Engineer: The target is flagellar protein FlbD: MITLTKLNNKEFTLNAIYIEQVESFPDTTITLTNGKKFVVKETEEDVQVKVLEFYQKINLLGLR

The starting nanobody, numbered sequentially along its chain, is: QWQLVESGGGLVQAGGSLRLSCTASGFSKSLNIRGWYRQTAGNEREWVAFIIFGILILYADSVKGRFTISRDNAKNTVYLQMNSLKPEDTAVYYCATRQVEDEEYRLYWGQGTPVTVSS

The two are predicted to dock like this:
């Protein structure tokens, strides 16, 4: 799970395994595998860091 | 039934280039991690490069600047462009993937394609 912030400053959690795309228009929009979208205050880079940390914690990279 | 089909391996002189391809089929869910691992004789498999959906691309330090991973979603294919090859890159290269909503997040492997880099 990763924590993100909606434009109204309310936090929410999201299972990062379902995040398929992250784009800026200019606000950061997250698209899930089911097509659902979230607009968040975090930058695209901030979201990318959170996603990397998620995949490292669950050991999906197959590193020993 | 799922398949991962690798191609593009072979013998090449040091400093040369190869392009590996891996085509996936038969998976019922989205493939969130697509990547390449390699294994030398007597050693454990090591990761080389992977791509996570449209979000992240990562490379092992040993290949940064020389290898490039890319994808063609229409063909469900991932490529590894290997430039400036060194004898140390000699290994069996495996494409690998994970499927979203797999109960145990199983890592799926291809059969491997040998790459030999001669000095």
């Amino acid at each position: 799970m990763i924590t993100l912030t909606k434009l109204n400053n309310k936090e929410f959690t999201l299972n990062a395994i379902y995040i398929e795309q992250v784009e800026s228009f200019p606000d950061t929009t997250i698209t899930l595998t089911n097509g659902k979208k979230f607009v968040v205050k975090e930058t695209e880079e901030d979201v990318q860091v959170k996603v990397l940390e998620f995949y490292q914690k669950i050991n999906l990279l197959g590193l020993r | 039934q799922w398949q991962l089909v690798e191609s593009g391996g072979g013998l090449v002189q040091a400093g040369g280039s190869l392009r590996l391809s891996c085509t996936a089929s038969g998976f019922s869910k989205s493939l969130n991690i697509r990547g390449w691992y390699r294994q030398t004789a007597g050693n454990e498999r090591e990761w080389v490069a992977f791509i996570i959906f449209g979000i992240l691309i990562l490379y092992a330090d040993s290949v940064k600047g020389r290898f490039t991973i890319s994808r063609d979603n229409a063909k469900n294919t991932v490529y590894l462009q290997m430039n400036s090859l060194k004898p140390e890159d000699t290994a069996v290269y495996y494409c690998a993937t994970r499927q979203v909503e797999d109960e145990e997040y199983r890592l799926y492997w291809g059969q491997g394609t040998p790459v030999t880099v001669s000095s």

Analyst: All structures and binding effects discussed here are predictions, not measurements.

Engineer: Which way does the binder edit Ile52Leu/Leu58Val/Leu107Tyr shift affinity from the start?

Analyst: Downward; predicted affinity drops. In the binder's CDR2, Ile52 rests against target Tyr55 and Leu58 against target Leu52, both on a helix. Leu107 in CDR3 has no steady partner. The mutant has no reliable pose, and no single swap can be blamed.

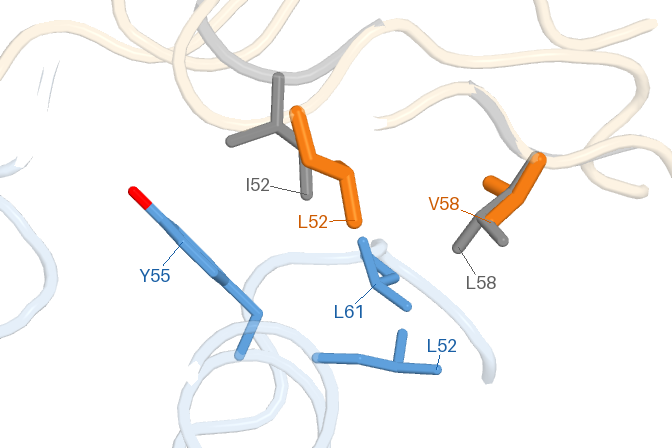
Ile52Leu/Leu58Val is overlaid on the earlier pose near target Leu52, Tyr55 and Leu61, with old side chains gray, new ones orange and target residues blue. Each close-up shows one of several predicted models, with close polar atoms joined by dashes; some don't hold up in repeat predictions, and the text doesn't count them.

Engineer: Does Ile33Trp/Phe50Trp/Leu56Val weaken the hold on the target?

Analyst: Yes, the modelled hold is reduced. Binder Ile33, in CDR1, meets target Tyr55 and Leu60. In CDR2, Phe50 grazes target Leu61, and Leu56 covers target Gln48, Val51 and Leu52. The tryptophans may crowd this surface while valine falls short, but no dependable pose confirms that.

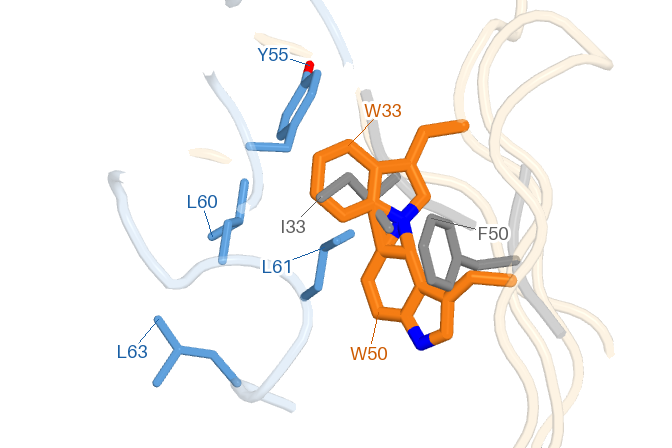
Ile33Trp/Phe50Trp is shown with target Tyr55, Leu60, Leu61 and Leu63.

Engineer: Report the expected outcome of Ile33Glu/Ile52Thr/Tyr105Phe.

Analyst: Binding is likely impaired relative to the start. Both binder isoleucines touch target Tyr55, while Tyr105 in CDR3 lies against target Ile17, Ile58 and Leu60. The mutant's placement is uncertain, but bringing a charge and a hydroxyl into largely hydrophobic packing is a plausible cost.

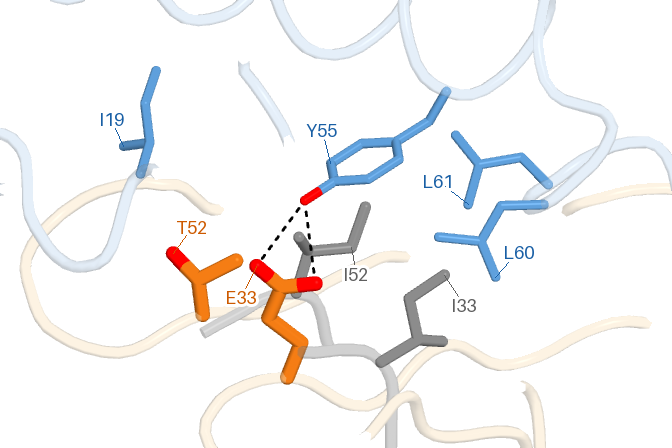
Ile33Glu/Ile52Thr is shown with target Ile19, Tyr55, Leu60 and Leu61.

Engineer: I'm deciding whether to order Phe53Met. Does it bind better or worse?

Analyst: Worse; predicted binding drops. The binder's Phe53 ring, in CDR2, sits against target Ile19, Glu20 and Thr33. Flexible methionine may replace that flat surface poorly in this particular background, though the mutant yields no trustworthy pose.

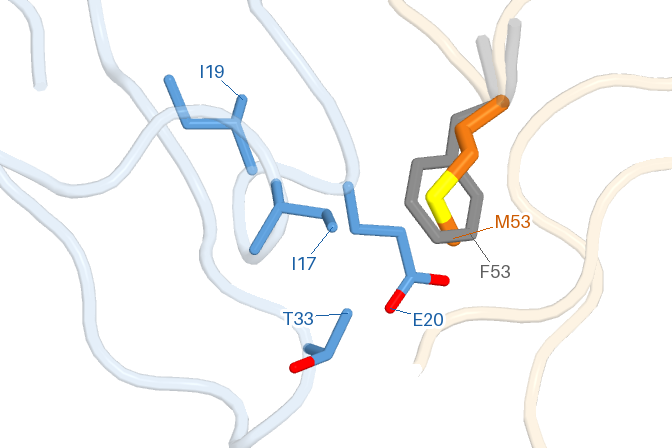
Phe53Met is shown with target Ile17, Ile19, Glu20 and Thr33.

Engineer: Label Leu107Tyr alone as gain, loss or neutral.

Analyst: A predicted loss. Binder Leu107 has no consistent target contact to give up, and the tyrosine mutant cannot be placed with confidence, so the contacts don't explain this result.

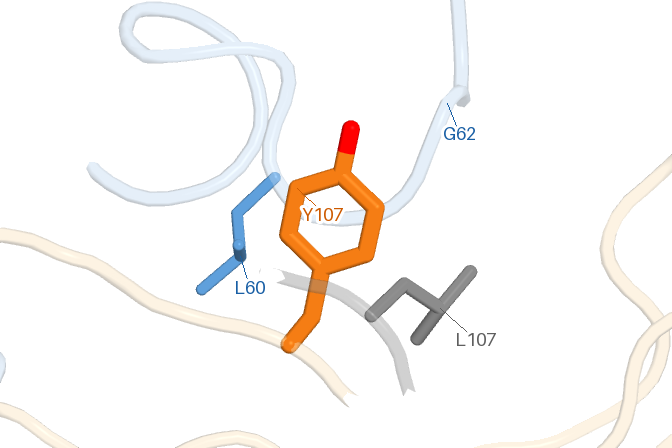
Leu107Tyr is shown with target Leu60 and Gly62.

Engineer: Quick question: does Ile52Leu alone improve binding?

Analyst: No, it is predicted to bind worse, with no settled pose. Leucine is similarly hydrophobic but branches farther from the backbone, which suggests that shape matters where binder Ile52 meets the ring of target Tyr55.

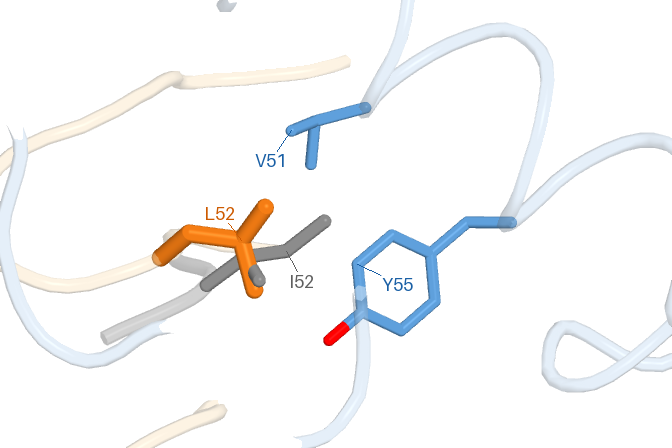
Ile52Leu is shown with target Val51 and Tyr55.

Engineer: Predict how Arg98Val shifts affinity.

Analyst: Downward; computed affinity falls. Arg98 in CDR3 lies along target Leu60 and hydrogen-bonds to its backbone. Valine has neither the reach nor a side-chain donor, which probably explains the loss, although its own contacts are unresolved.

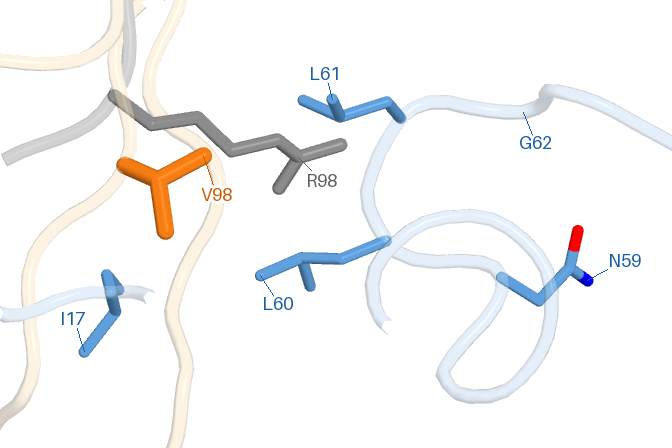
Arg98Val is shown with target Asn59, Leu60, Leu61 and Gly62.

Engineer: Does Ile55Asn loosen the binder's hold?

Analyst: Yes, the predicted hold weakens. Ile55 in CDR2 nestles among target Ile19, Glu20, Val22 and Val51, and its backbone hydrogen-bonds to target Gln48. No convincing pose emerges for the mutant. A polar amide presumably suits this mostly hydrophobic spot between strand and helix poorly.

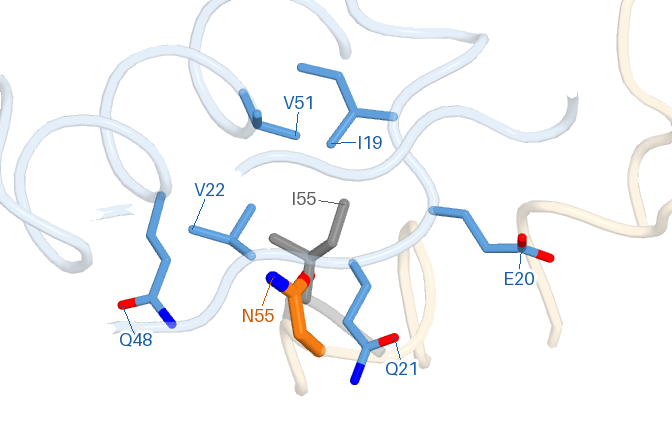
Ile55Asn is overlaid on the earlier pose near target Ile19, Glu20, Val22, Gln48 and Val51.

Engineer: What is the expected outcome of Leu58Asp?

Analyst: Binding is expected to be impaired. Binder Leu58 makes a hydrophobic contact with target Leu52. The new arrangement is uncertain, but aspartate there would probably have to shed water without a partner for its charge.

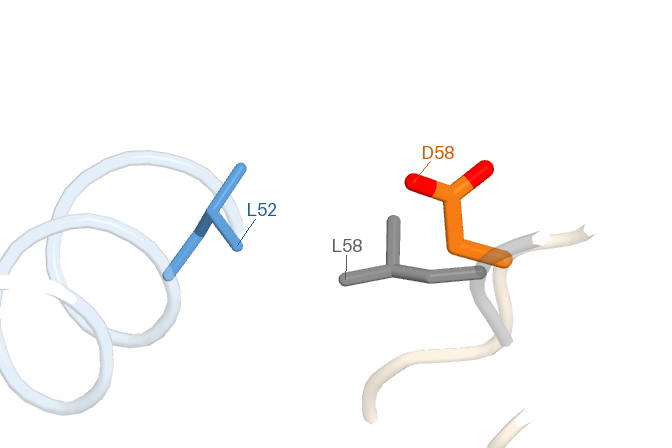
Leu58Asp is shown with target Leu52.

Engineer: If I order Asn32Val/Ile55Leu/Arg98Ala, should I expect better or worse binding?

Analyst: Worse, by prediction, so the starting design remains the current lead. Asn32 in CDR1 hydrogen-bonds to target Tyr55, as binder Arg98 does to the backbone of target Leu60. Valine and alanine side chains cannot make those bonds, and leucine reshapes the closely surrounded binder position 55. Any of these could contribute, and the pose is unreliable.

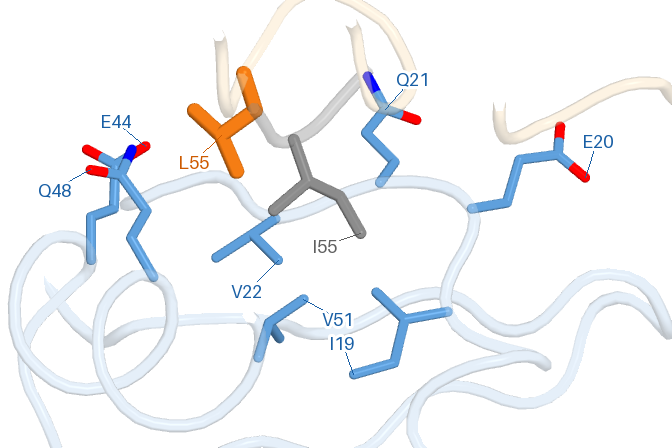
Ile55Leu is shown with target Ile19, Glu20, Val22, Gln48 and Val51.

Engineer: Is Ile33Val/Gly54Lys/Leu56Met/Val100Leu a gain, a loss or neutral?

Analyst: A predicted gain, and this mutant becomes the current lead. Lys54 in CDR2 keeps glycine's backbone-to-backbone hydrogen bond with target Glu20 and adds packing against target Gln21. Leu100 in CDR3 reaches target Ile17 as well as Tyr18, which valine already touches. Binder Val33 and Met56 retain their predecessors' partners.

The pose shifts, and binder Asn32 trades its bond to target Tyr55 for one to the backbone of target Ile17. The longer side chains may help by covering more surface, but the swaps share the credit.

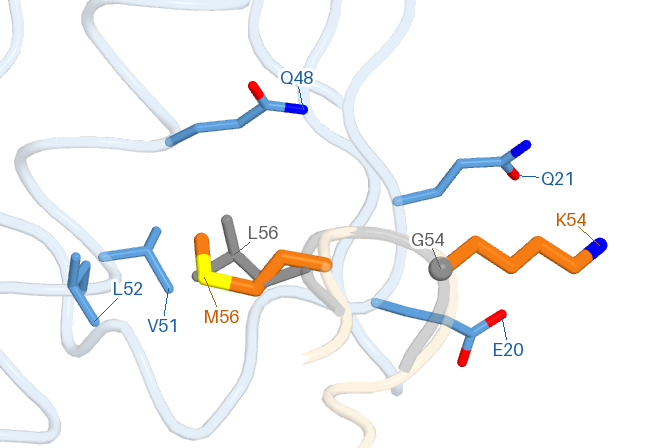
Gly54Lys/Leu56Met is shown with target Glu20, Gln21, Gln48, Val51 and Leu52.

Engineer: Does Phe50Tyr/Arg98Phe/Gln99Tyr/Tyr105Asp make that lead bind better?

Analyst: No, predicted binding is far worse. In the lead, Phe50 touches target Leu60, Gln99 in CDR3 brushes target Ile17, and Arg98 bonds to the backbone of target Ile58 and Asn59. Binder Tyr105 bonds to target Asn15 and rests on target Ile17, Phe54 and Ile58. Removing arginine's donors and putting a carboxylate by that hydrophobic patch are both suspects, with no credible pose to decide between them.

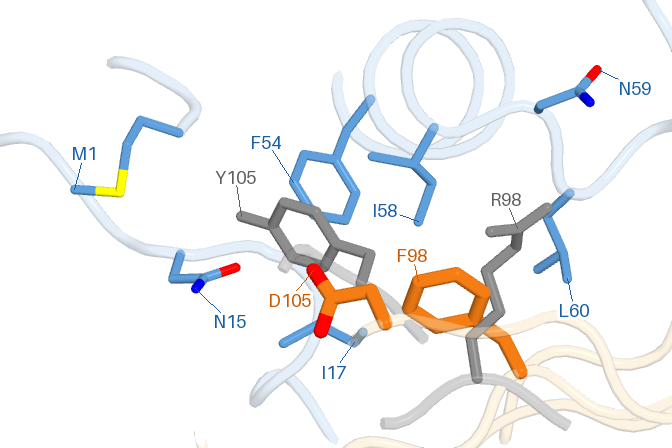
Arg98Phe/Tyr105Asp is shown with target Asn15, Ile17, Phe54, Ile58 and Asn59.

Engineer: Which way does Leu107Tyr move affinity on the current lead?

Analyst: Upward; predicted affinity rises, and the swap is carried forward. Where leucine has no steady contact, binder Tyr107 hydrogen-bonds to the backbone of target Asn59 and leans on target Leu60, a pairing suited to a ring tipped with a hydroxyl. The pose shifts, restoring binder Asn32's bond to target Tyr55. Since the same swap hurts the starting design, the intervening swaps probably position CDR3 to use it.

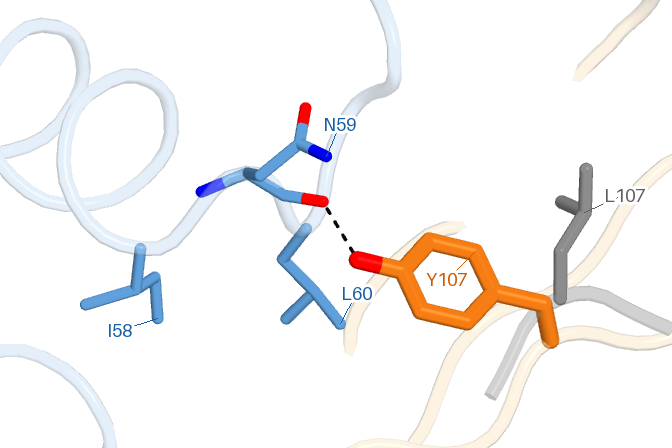
Leu107Tyr is shown with target Ile58, Asn59 and Leu60, with the old binder overlaid on the new pose.

Engineer: Does Asn32Leu/Lys54Thr/Met56His reduce the hold?

Analyst: Yes, the modelled hold is far weaker. Binder Asn32 bonds to target Tyr55 and the Ile17 backbone, which leucine's side chain cannot do. Branched threonine might disturb binder Lys54's backbone pairing with target Glu20, and histidine might fit target Gln48 and Leu52 less well than pliable Met56. Without a reliable pose, these remain inferences.

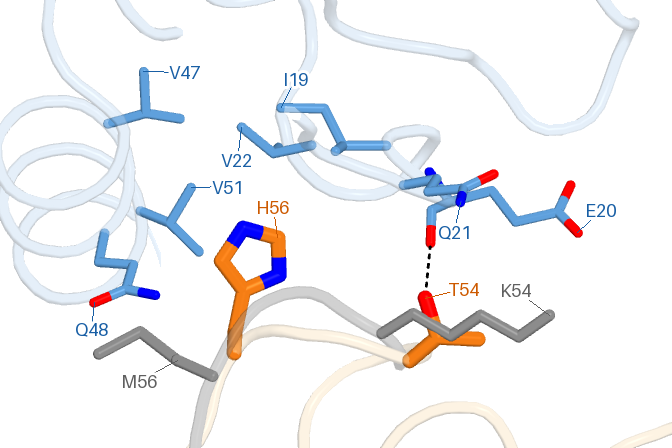
Lys54Thr/Met56His is shown with target Glu20, Gln21, Gln48 and Val51.

Engineer: Report the expected outcome of Leu58Val/Arg98Ala/Tyr105Ile against the current lead.

Analyst: Predicted binding is impaired. Binder Ala98 only grazes target Leu60, without arginine's backbone bond. Binder Ile105 keeps target Ile58 but loses tyrosine's contacts with target Ile17 and Leu60. The pose moves, binder position 58 switches from target Leu52 to Leu61, and binder Asn32 leaves target Tyr55. Thinner coverage by CDR3 is a plausible cause.

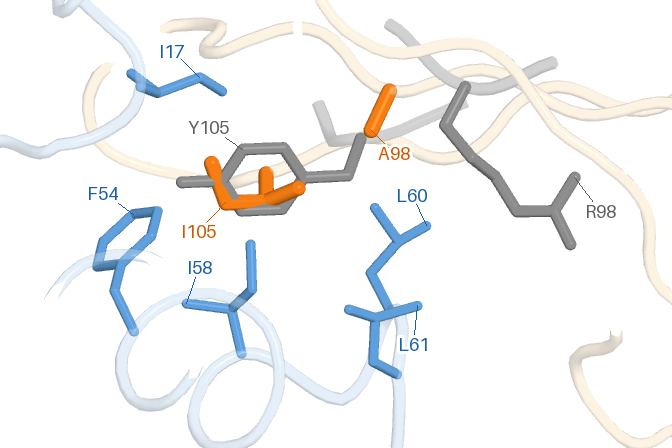
Arg98Ala/Tyr105Ile is shown with target Ile17, Phe54, Ile58 and Leu60.

Engineer: I'm considering ordering Ile52Leu on the current lead. Better or worse?

Analyst: Far worse; computed binding drops sharply. Binder Ile52 here touches target Tyr55 and Leu61, and the mutant has no dependable placement. This swap loses on its own in two backgrounds, strengthening the inference that isoleucine's shape matters.

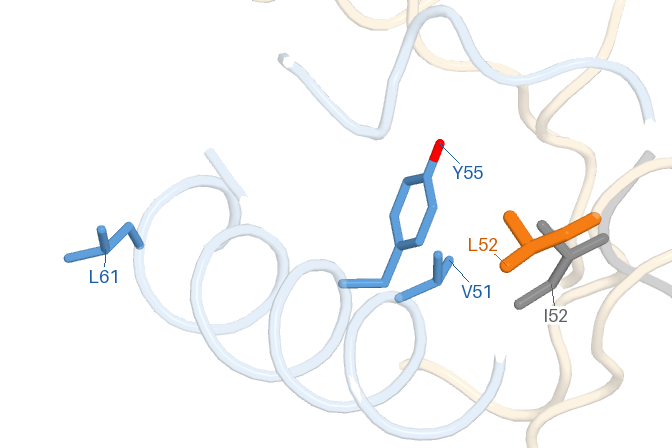
Ile52Leu is shown with target Val51, Tyr55 and Leu61.

Engineer: Label Phe53Met/Ile57Leu/Leu58Val as gain, loss or neutral.

Analyst: A large predicted gain, making this the current lead. Binder Met53 keeps target Glu20 but gives up the ring's contacts with target Ile19 and Thr33. Binder Val58 only skims target Leu52, and position 57, also in CDR2, has no steady contact before or after.

Elsewhere, binder Lys54 gains a salt bridge with target Glu20, Asn32 reaches target Leu60, and framework Tyr37 meets target Leu63. Trimming CDR2 may let its neighbours settle better, though the contacts only partly explain so large a gain. Phe53Met alone hurts the starting design, so context appears to matter, and no one swap earns the credit.

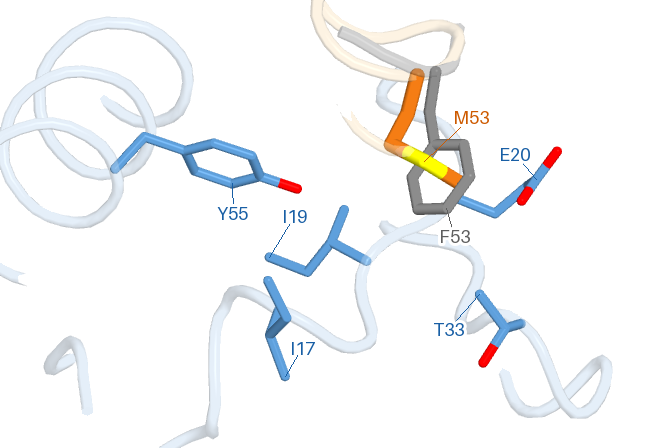
Phe53Met is shown with target Ile19, Glu20, Thr33 and Tyr55.

Engineer: Does Leu31Ile/Val33Thr/Ile52Leu/Ile55Asn improve binding?

Analyst: No, it is predicted to bind far worse. Binder Asn55 hydrogen-bonds to target Glu44 and the Val22 backbone, but isoleucine's broad packing disappears. Binder Thr33 keeps target Tyr55 while losing target Leu60 and Leu61. Binder Leu52 still touches target Tyr55 in the shifted pose, and position 31 in CDR1 stays without a steady partner. The new polar bonds apparently don't repay the lost hydrophobic contact.

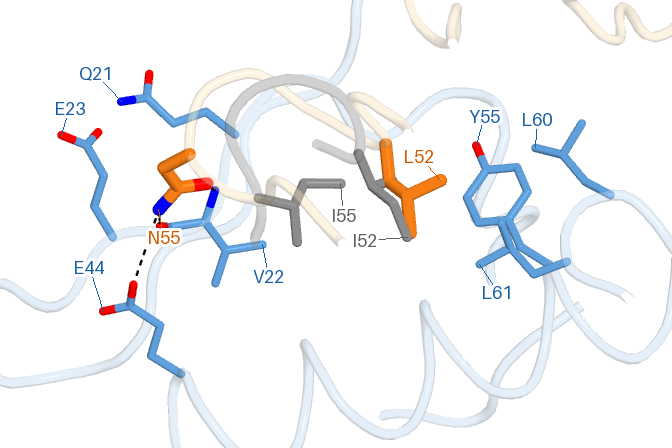
Ile52Leu/Ile55Asn is shown with target Val22, Glu44, Tyr55, Leu60 and Leu61.

Engineer: Predict how Val33Leu/Arg98Phe/Leu100Asp/Tyr107Trp shifts affinity.

Analyst: Steeply downward, by prediction. In the lead, Arg98 and Tyr107 bond to the target backbone at Gly62 and Asn59, respectively, and the swaps remove the groups responsible. Aspartate brings charge to where binder Leu100 meets target Ile17 and Tyr18, and leucine may overfill Val33's space beside target Tyr55, Leu60 and Leu61. The pose is too uncertain to separate these effects.

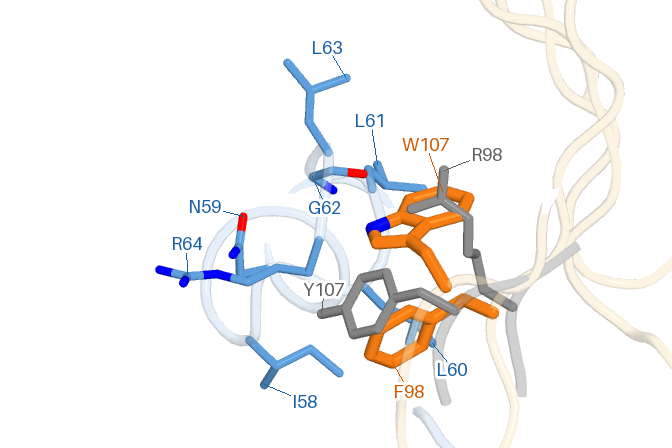
Arg98Phe/Tyr107Trp is overlaid on the earlier pose near target Asn59, Leu60, Gly62 and Arg64.

Engineer: Which design is best overall?

Analyst: The one carrying Ile33Val/Phe53Met/Gly54Lys/Leu56Met/Ile57Leu/Leu58Val/Val100Leu/Leu107Tyr. It is predicted to bind far better than the start, with a confidently modelled interface.

Its sequence is: QWQLVESGGGLVQAGGSLRLSCTASGFSKSLNVRGWYRQTAGNEREWVAFIIMKIMLVYADSVKGRFTISRDNAKNTVYLQMNSLKPEDTAVYYCATRQLEDEEYRYYWGQGTPVTVSS

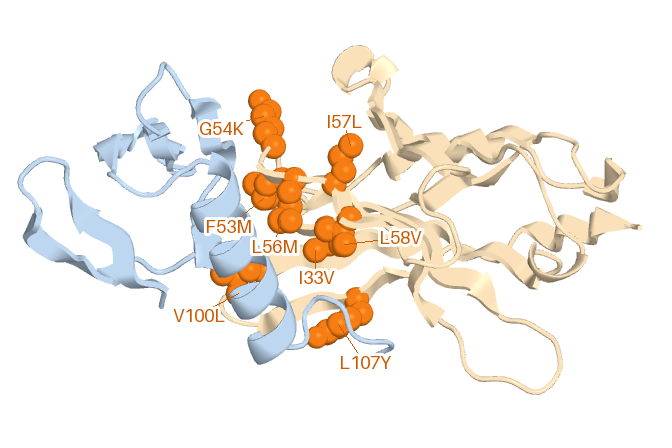
The whole final complex is shown with the target pale blue, the binder pale orange and side chains that differ from the start as orange spheres.

Engineer: What does this target want from a binder?

Analyst: The predictions favor closely fitted hydrophobic side chains, supported by hydrogen bonds to the target's backbone. In CDR2, that means Ile55 between the target's strand and helix, Ile52 against target Tyr55, and Met56 along target Gln48 and Leu52. Binder Lys54 pairs with target Glu20 through both backbone and charge. In CDR1, they favor Asn32 bonding to target Tyr55, with a compact nonpolar residue at 33.

In CDR3, they favor Arg98 and Tyr107, long donors that reach the backbone of the target loop around Leu60, plus Leu100 and Tyr105 over target Ile17, Tyr18 and Ile58. Framework Tyr37 and Trp109 hold the far end of that loop.

The single swaps argue against leucine at binder position 52, asparagine at 55, aspartate at 58 and valine at 98. Combined swaps suggest, less directly, avoiding bulky or polar residues at 33, acids at 100 and 105, and other replacements for Arg98. Met53 and Tyr107 are favored only alongside other changes, so a swap that loses in one background can merit another try in a new one.